The target is a TPM domain-containing protein from Pseudomonadota. Its site is an alanine-rich helical surface with charged residues at one end, faced by three strands and a loop of an 87-residue minibinder. All structures and binding effects here are computed, not measured.

Target: MRWSSLLRHLRFAPWQTRRAFPQATLAAIARAIHAAEQAHGGEIRFAVEGALDLPELWRGLSARERAIEVFSHLHVWDTEHKDGVLIYLLLAERDVEIVADRGIHQRVPSDAWEQVCRSMEALLRQGRFEAAALQGVAEVSGLLALHAPPRSSEKRNELPDWPVVLRL

Starting binder: MSLAEAIKEAIKEAKDVGIKSAVVEDASEVTFVQIQLKDGRFAFFVADKANIPDPGSKIETEDPSGVILEVKRNDDGSFEATIRRKQ

The predicted pose of the binder on its target:
């Protein structure tokens, strides 16, 4: 465990998450997710977390490992065609992880997800949190539209569109 | 990227296919743009809000093939998008 990483998480306060993601921003993300799901066969879930807690830091839990836990806890796997995708943000590290279920994972190259993460992280480093989130939704939606087009003209929304703010 | 630049990217996507519809969703810092092409493909863009039209006005972007994407901002701040051929 690095001292710089520990300090970033310990100094991160919940009000910083609320400032970065006010209700208007959460609503905009939800609208973008909803609109984009008409264009593809997948399901997008968005989650943001300010920092890891001390036990997680002592275990050396990575942002990727945490994103996988969140994927499970938010039931992103609970779709008919295993086509859920989680976009996870860890603000203390300005880190983005994308976790795709089996129905999507084998269709989309891992390099494509990594590029989305890099695009979002660049905006996060500039302090542009809403722009980063909407850019991620746009790029993930584009990948889903290309690789997992809609199965029918009537799309069921299987996962909630509203972002989850963890550990408020 | 400005809204005008996002519109130009959407026109490039439509060059040989045509645009079926567009959705513009306004957010606090940016505008989310969704374009559906006539072949069923979708394009998604995010544009900075600093270069969007004032309420009651519009932006038009034309490509060399004569396709015009018009994005209008209504008086209530909402957006409408129209794709047309110049001729």
């Amino acid at each position: 465990m690095r001292w710089s990483s520990l300090l970033r998480h310990l100094r991160f306060a919940p009000w910083q998450t609320r400032r970065a993601f006010p209700q208007a921003t959460l609503a905009a993300i939800a609208r973008a997710i909803h609109a984009a799901e008409q264009a593809h066969g997948g399901e997008i879930r968005f989650a943001v977390e300010g920092a890891l807690d001390l036990p997680e830091l002592w275990r050396g839990l990575s942002a990727r490992e945490r994103a996988i836990e969140v994927f499970s806890h938010l039931h992103v796997w609970d779709t008919e065609h295993k086509d859920g995708v989680l976009i996870y943000l860890l603000l203390a590290e300005r880190d983005v992880e994308i976790v795709a279920d089996r129905g999507i994972h084998q269709r989309v190259p891992s390099d494509a997800w990594e590029q989305v993460c890099r695009s979002m992280e660049a905006l996060l480093r500039q302090g542009r949190f809403e722009a980063a989130a909407l850019q991620g939704v746009a790029e993930v939606s584009g990948l889903l539209a290309l690789h997992a087009p809609p199965r029918s003209s009537e799309k069921r929304n299987e996962l909630p569109d509203w972002p989850v703010v963890l550990r408020l | 990227m400005s809204l005008a630049e996002a519109i130009k990217e959407a026109i490039k996507e439509a060059k040989d296919v045509g645009i079926k519809s567009a959705v513009v969703e306004d957010a606090s810092e940016v505008t989310f743009v969704q374009i559906q092409l006539k072949d069923g493909r979708f394009a998604f863009f995010v544009a900075d809000k600093a270069n969007i039209p004032d309420p009651g006005s519009k932006i038009e972007t034309e490509d060399p093939s004569g396709v015009i994407l018009e994005v209008k901002r209504n008086d209530d701040g909402s957006f409408e998008a129209t794709i047309r051929r110049k001729q």

Each mutant alters the reference, meaning the best binder so far, initially the starting one.

Problem. Does E29D/V30F/Q34K/D48S weaken binding?

Solution. Yes, severely, by prediction. In the reference, binder Val30 rests against target Ala131 and Leu134, and binder Asp48 pairs with target Arg128. Phenylalanine may crowd that patch, and serine cannot keep the salt bridge, but the mutant has no reliable pose to confirm either idea.

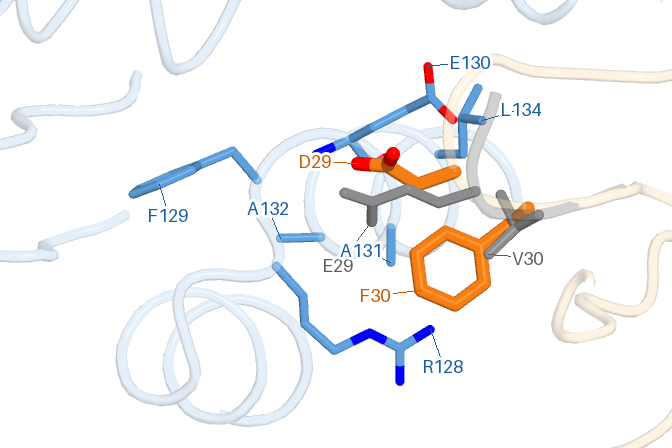
V30F/E29D overlaid on the reference pose near target Glu130, Ala131 and Leu134, with old side chains gray, new ones orange and target residues blue. The close-ups each come from a single predicted structure, whose polar contacts are dashed; a bond that most other predictions lack is treated as absent in the text.

Problem. Does E25P/E29D/V30L/F44R leave binding intact?

Solution. No, predicted binding is badly impaired, and no convincing complex emerges. Proline removes the charge that pairs binder Glu25 with target Arg31. Binder Phe44 covers target Ala36, Ala39, Ala138, Ser141 and Gly142, an uncharged patch that probably suits arginine poorly.

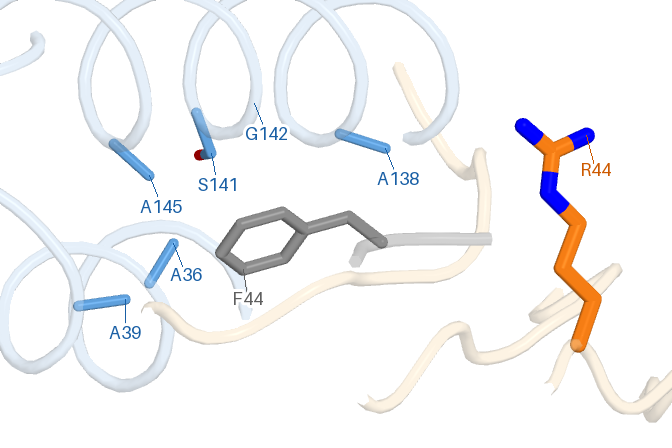
F44R overlaid on the reference pose near target Ala36, Ala39 and Ala138.

Problem. Assume S28A/E29D/F44Q/D48P is introduced. Is binding predicted to drop?

Solution. Yes, it is predicted to drop sharply, leaving the binder's placement uncertain. The binder gives up the Ser28 hydroxyl that bonds to target Glu130, the Phe44 ring and the Asp48 salt bridge. Any of these losses could contribute.

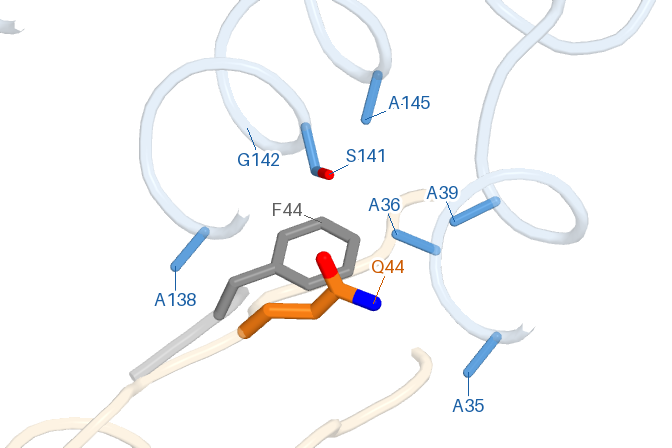
F44Q overlaid on the reference pose near target Ala39, Ser141 and Gly142.

Problem. Does V23Y/S28T/E29D/A50E favour binding or disfavour it?

Solution. It favours binding in the model, and this mutant becomes the reference. Binder Tyr23 reaches target Ala35, whereas valine has no stable contact. Binder Thr28 and Asp29 preserve the hydrogen bonds to target Glu130, and Asp29 now also lies against it despite their like charges. Binder position 50 makes no lasting contact either way.

Elsewhere, binder Gln34 gains a hydrogen bond to the target's Ala35 backbone, while binder Asp26 loses its backbone bond to target Arg31. Tyrosine's reach plausibly helps, though the changes share the credit.

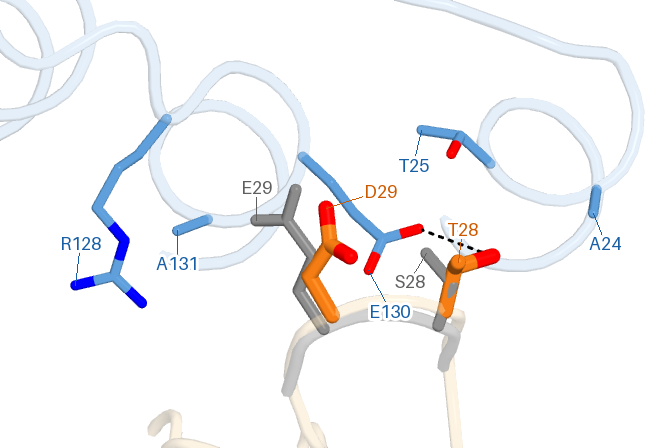
S28T/E29D beside target Ala24, Arg128 and Glu130.

Problem. What is the likely effect of D29A/F44Y/F45Q/V46I?

Solution. A large loss in binding is predicted. Binder Tyr44 leaves target Ala36 and Ala39 and hydrogen-bonds to target Glu139, perhaps because its hydroxyl needs a polar partner. Binder Ile46 only grazes the surface, whereas valine sits against target Leu134 and Gln135. The new bond apparently cannot offset the disturbed packing.

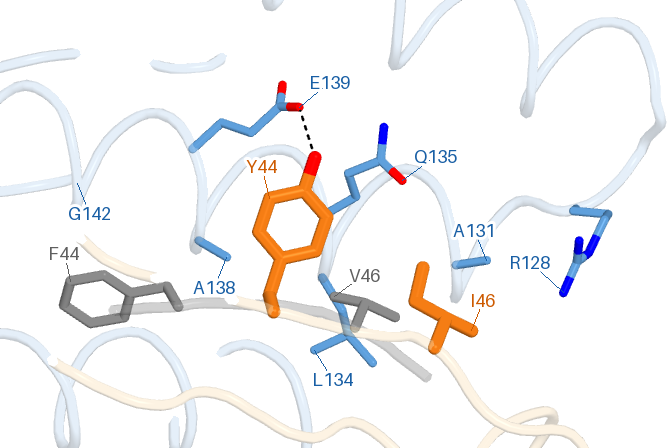
F44Y/V46I beside target Leu134, Gln135, Ala138 and Glu139.

Problem. Does Y23F strengthen binding?

Solution. No, modelled binding gets weaker. Only a hydroxyl is removed, yet the binder's ring no longer stays on target Ala35. The hydroxyl may help position the ring, although the contacts show no hydrogen bond to explain how.

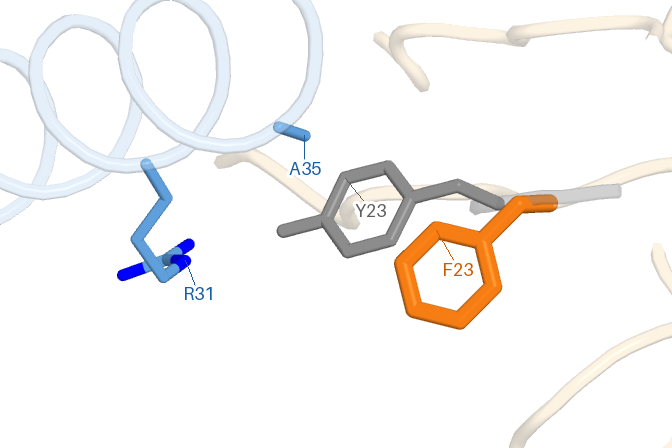
Y23F beside target Arg31 and Ala35.

Problem. Does E25K weaken binding?

Solution. Yes, computed binding is far weaker. Binder Glu25 touches target Ala28 and forms a salt bridge with target Arg31. Lysine still lies along that arginine but loses both the bridge and the alanine contact. Turning attraction into repulsion is the probable cause.

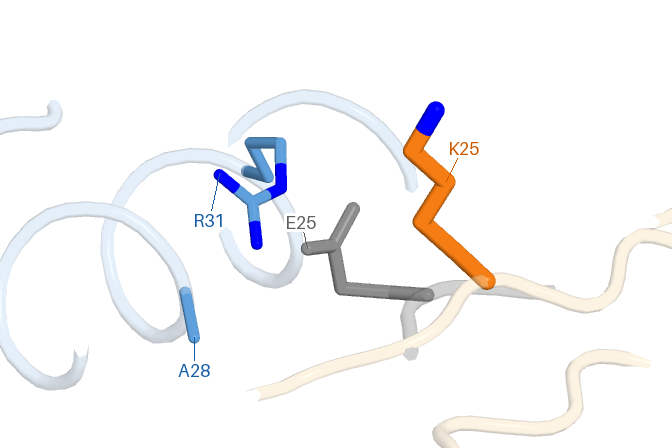
E25K beside target Ala28 and Arg31.

Problem. Does Y23H/F32I/Q34V/F42Y leave binding intact?

Solution. No, binding is predicted to suffer greatly, with no dependable pose. Binder Phe32 spans target Ala32, Leu134, Val137 and Ala138, a stretch that isoleucine may be too small to cover. Valine also lacks the amide through which binder Gln34 bonds to the target backbone. Neither effect is isolated here.

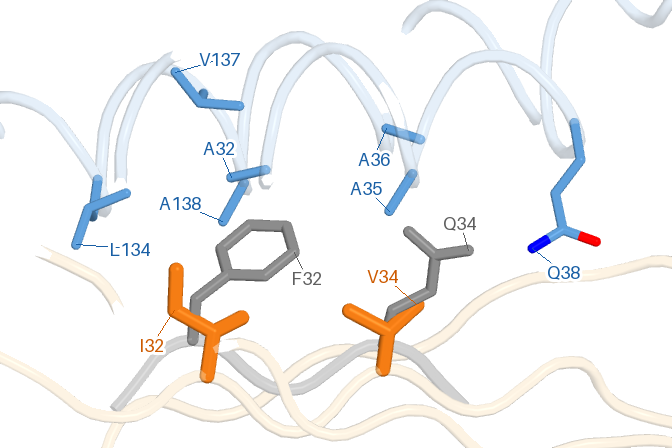
F32I/Q34V overlaid on the reference pose near target Ala32, Ala35 and Leu134.

Problem. Assume T28S/V30W/F32Y/F45L is introduced. Is binding predicted to drop?

Solution. Yes, a steep drop is predicted, and the bound arrangement is uncertain. Binder Val30 and Phe32 both meet the nonpolar surface around target Leu134. Tryptophan adds considerable bulk and tyrosine a hydroxyl, and there may be room for neither.

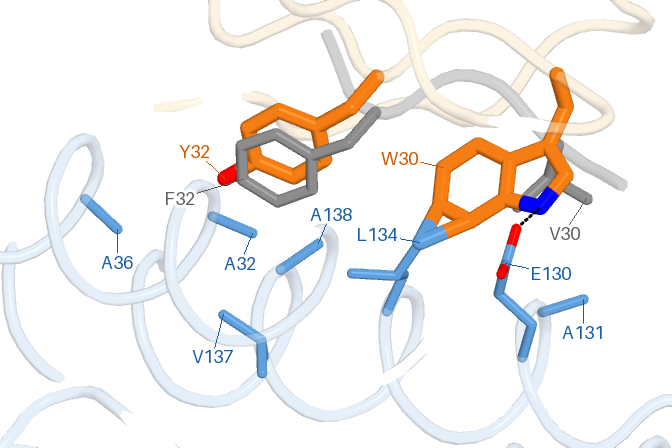
V30W/F32Y with target Ala131, Leu134 and Val137.

Problem. Does Y23W/T28I/V30P/F45H favour binding or disfavour it?

Solution. It strongly disfavours modelled binding, and no trustworthy pose results. Binder Thr28 and Val30 both hydrogen-bond to target Glu130. Isoleucine has no hydroxyl and proline no backbone NH, so this network could be disrupted.

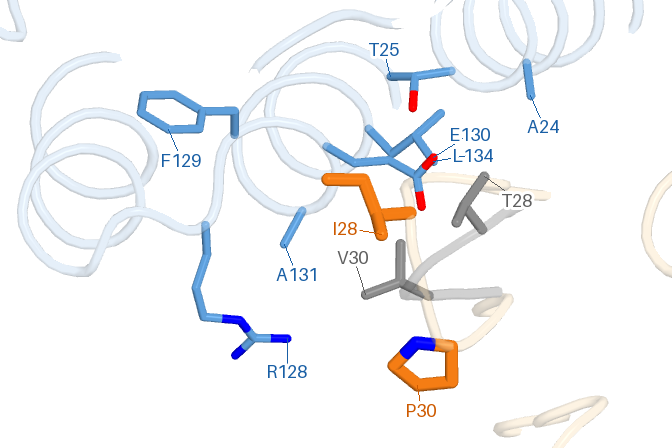
T28I/V30P overlaid on the reference pose near target Glu130, Ala131 and Leu134.

Problem. What is the likely effect of E25A/F32Y/F42L/F44Y?

Solution. Expect a large loss in computed binding. Binder Ala25 cannot pair with target Arg31, and binder Tyr32 loses target Leu134 and Val137. Binder Tyr44 again shifts toward target Glu139, while binder Leu42 covers part of the vacated patch. Both the missing charge and the added hydroxyls may be costly.

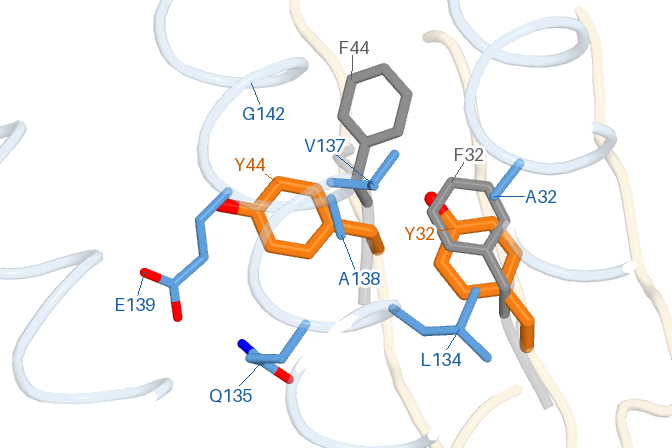
F32Y/F44Y beside target Ala32, Ala138 and Glu139.

Problem. Does Q34Y strengthen binding?

Solution. No, predicted binding gets much weaker. Binder Gln34 hydrogen-bonds to the backbone of target Ala35 and Ala36, whereas tyrosine merely leans on Ala35. Even among alanines, a well-placed amide seems worth more than another ring.

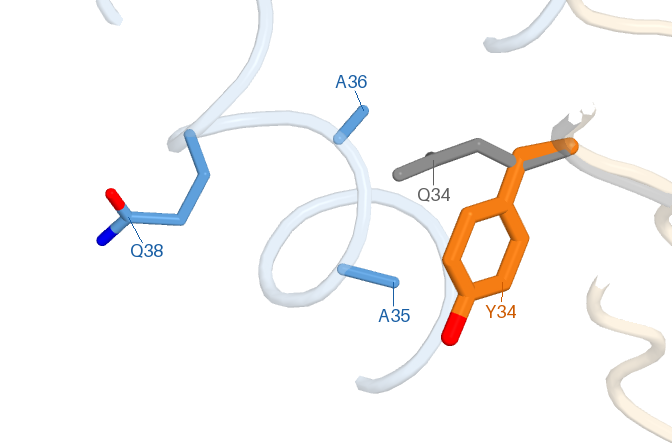
Q34Y beside target Ala35, Ala36 and Gln38.

Problem. Does E25D/D29T/F42M/F44M weaken binding?

Solution. Yes, it is predicted to. Binder Asp25 keeps the salt bridge to target Arg31 but loses target Ala28, while binder Thr29 replaces a like charge with a hydrogen bond to target Glu130. Binder Met44 touches only target Ala32 and Ala138, with binder Met42 taking over much of the old Phe44 patch. Flexible methionines may fit this shallow surface less well than flat rings.

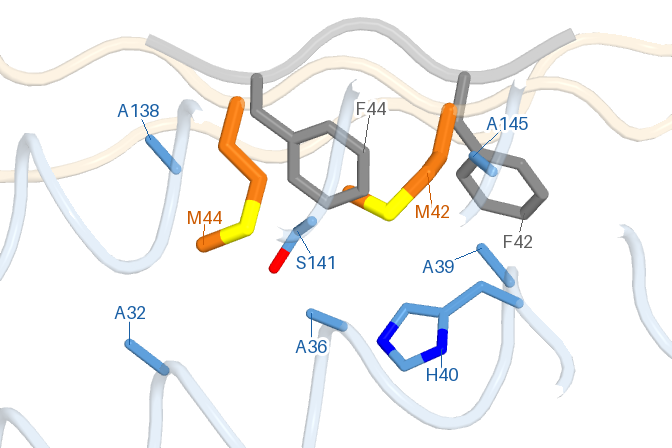
F42M/F44M beside target Ala36, Ala39, Ala138 and Ser141.

Problem. Does F32D leave binding intact?

Solution. No, it severely impairs predicted binding, and no credible pose remains. The binder loses the ring joining target Ala32 to Leu134, Val137 and Ala138. Aspartate would probably leave a gap and bury a charge without a partner.

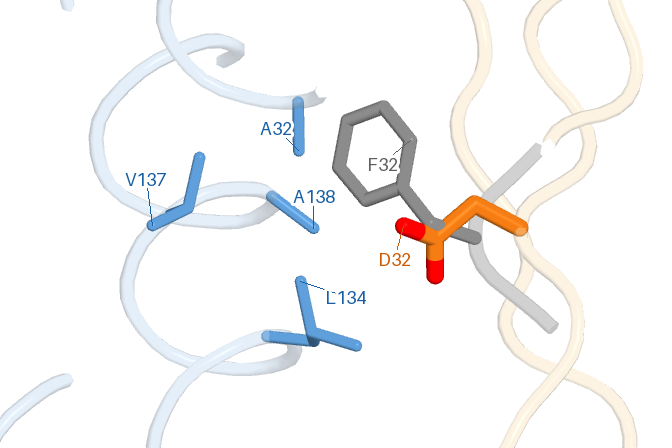
F32D overlaid on the reference pose near target Ala32, Leu134, Val137 and Ala138.

Problem. Assume P53A is introduced. Is binding predicted to drop?

Solution. No, it is predicted to rise substantially, and this mutant becomes the reference. Neither proline nor alanine at this binder loop position stays in contact with the target, and binder Thr28 even loses its side-chain hydrogen bond to target Glu130. The contacts do not explain the gain.

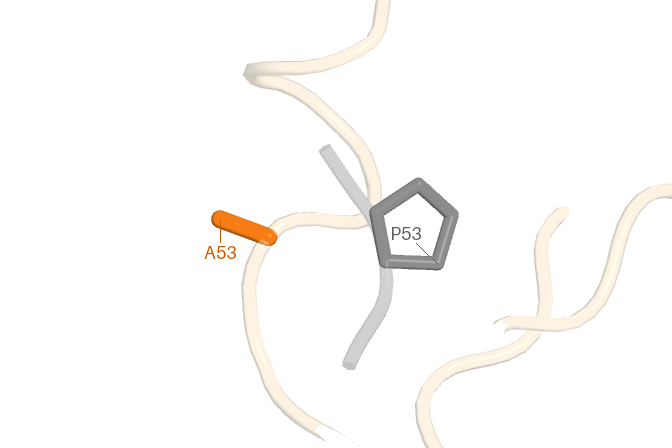
P53A, with the earlier binder overlaid on the new pose.

The best design overall carries V23Y/S28T/E29D/A50E/P53A and is predicted to bind far better than the start, with a confidently modelled interface.

Final binder: MSLAEAIKEAIKEAKDVGIKSAYVEDATDVTFVQIQLKDGRFAFFVADKENIADPGSKIETEDPSGVILEVKRNDDGSFEATIRRKQ

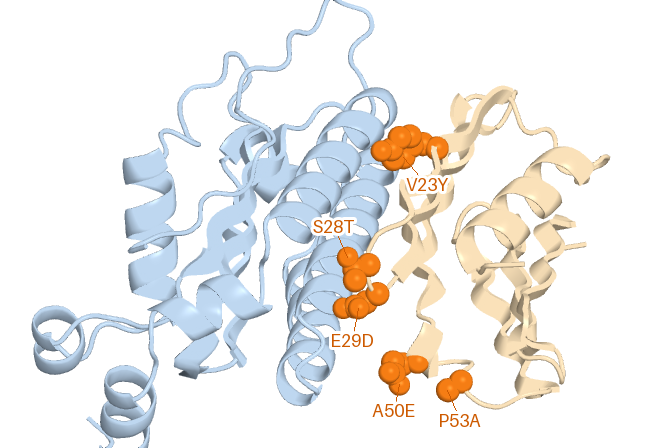
The final complex, with the target pale blue, the binder pale orange and side chains differing from the start as orange spheres.

Against this target, the predictions favour a nonpolar centre: binder Phe32 and Phe44 spanning the alanine-rich helices, flanked by Phe42, with compact Val30 and Val46 on target Leu134. Of these, only Phe32 is tested alone. Around that centre they favour binder Tyr23 on target Ala35, binder Gln34 bonding to the target backbone, and an acid at binder position 25 facing target Arg31. The best design also retains binder Asp48 against target Arg128 and backbone bonds from binder positions 28 and 29 to target Glu130. Away from the interface, alanine is preferred to proline at binder position 53.

The predictions argue against giving the binder a positive charge at 25, an acid at 32, tyrosine at 34 or phenylalanine at 23. Less certainly, since the changes come in combination, they also discourage extra bulk or proline at 30 and polar groups at 44.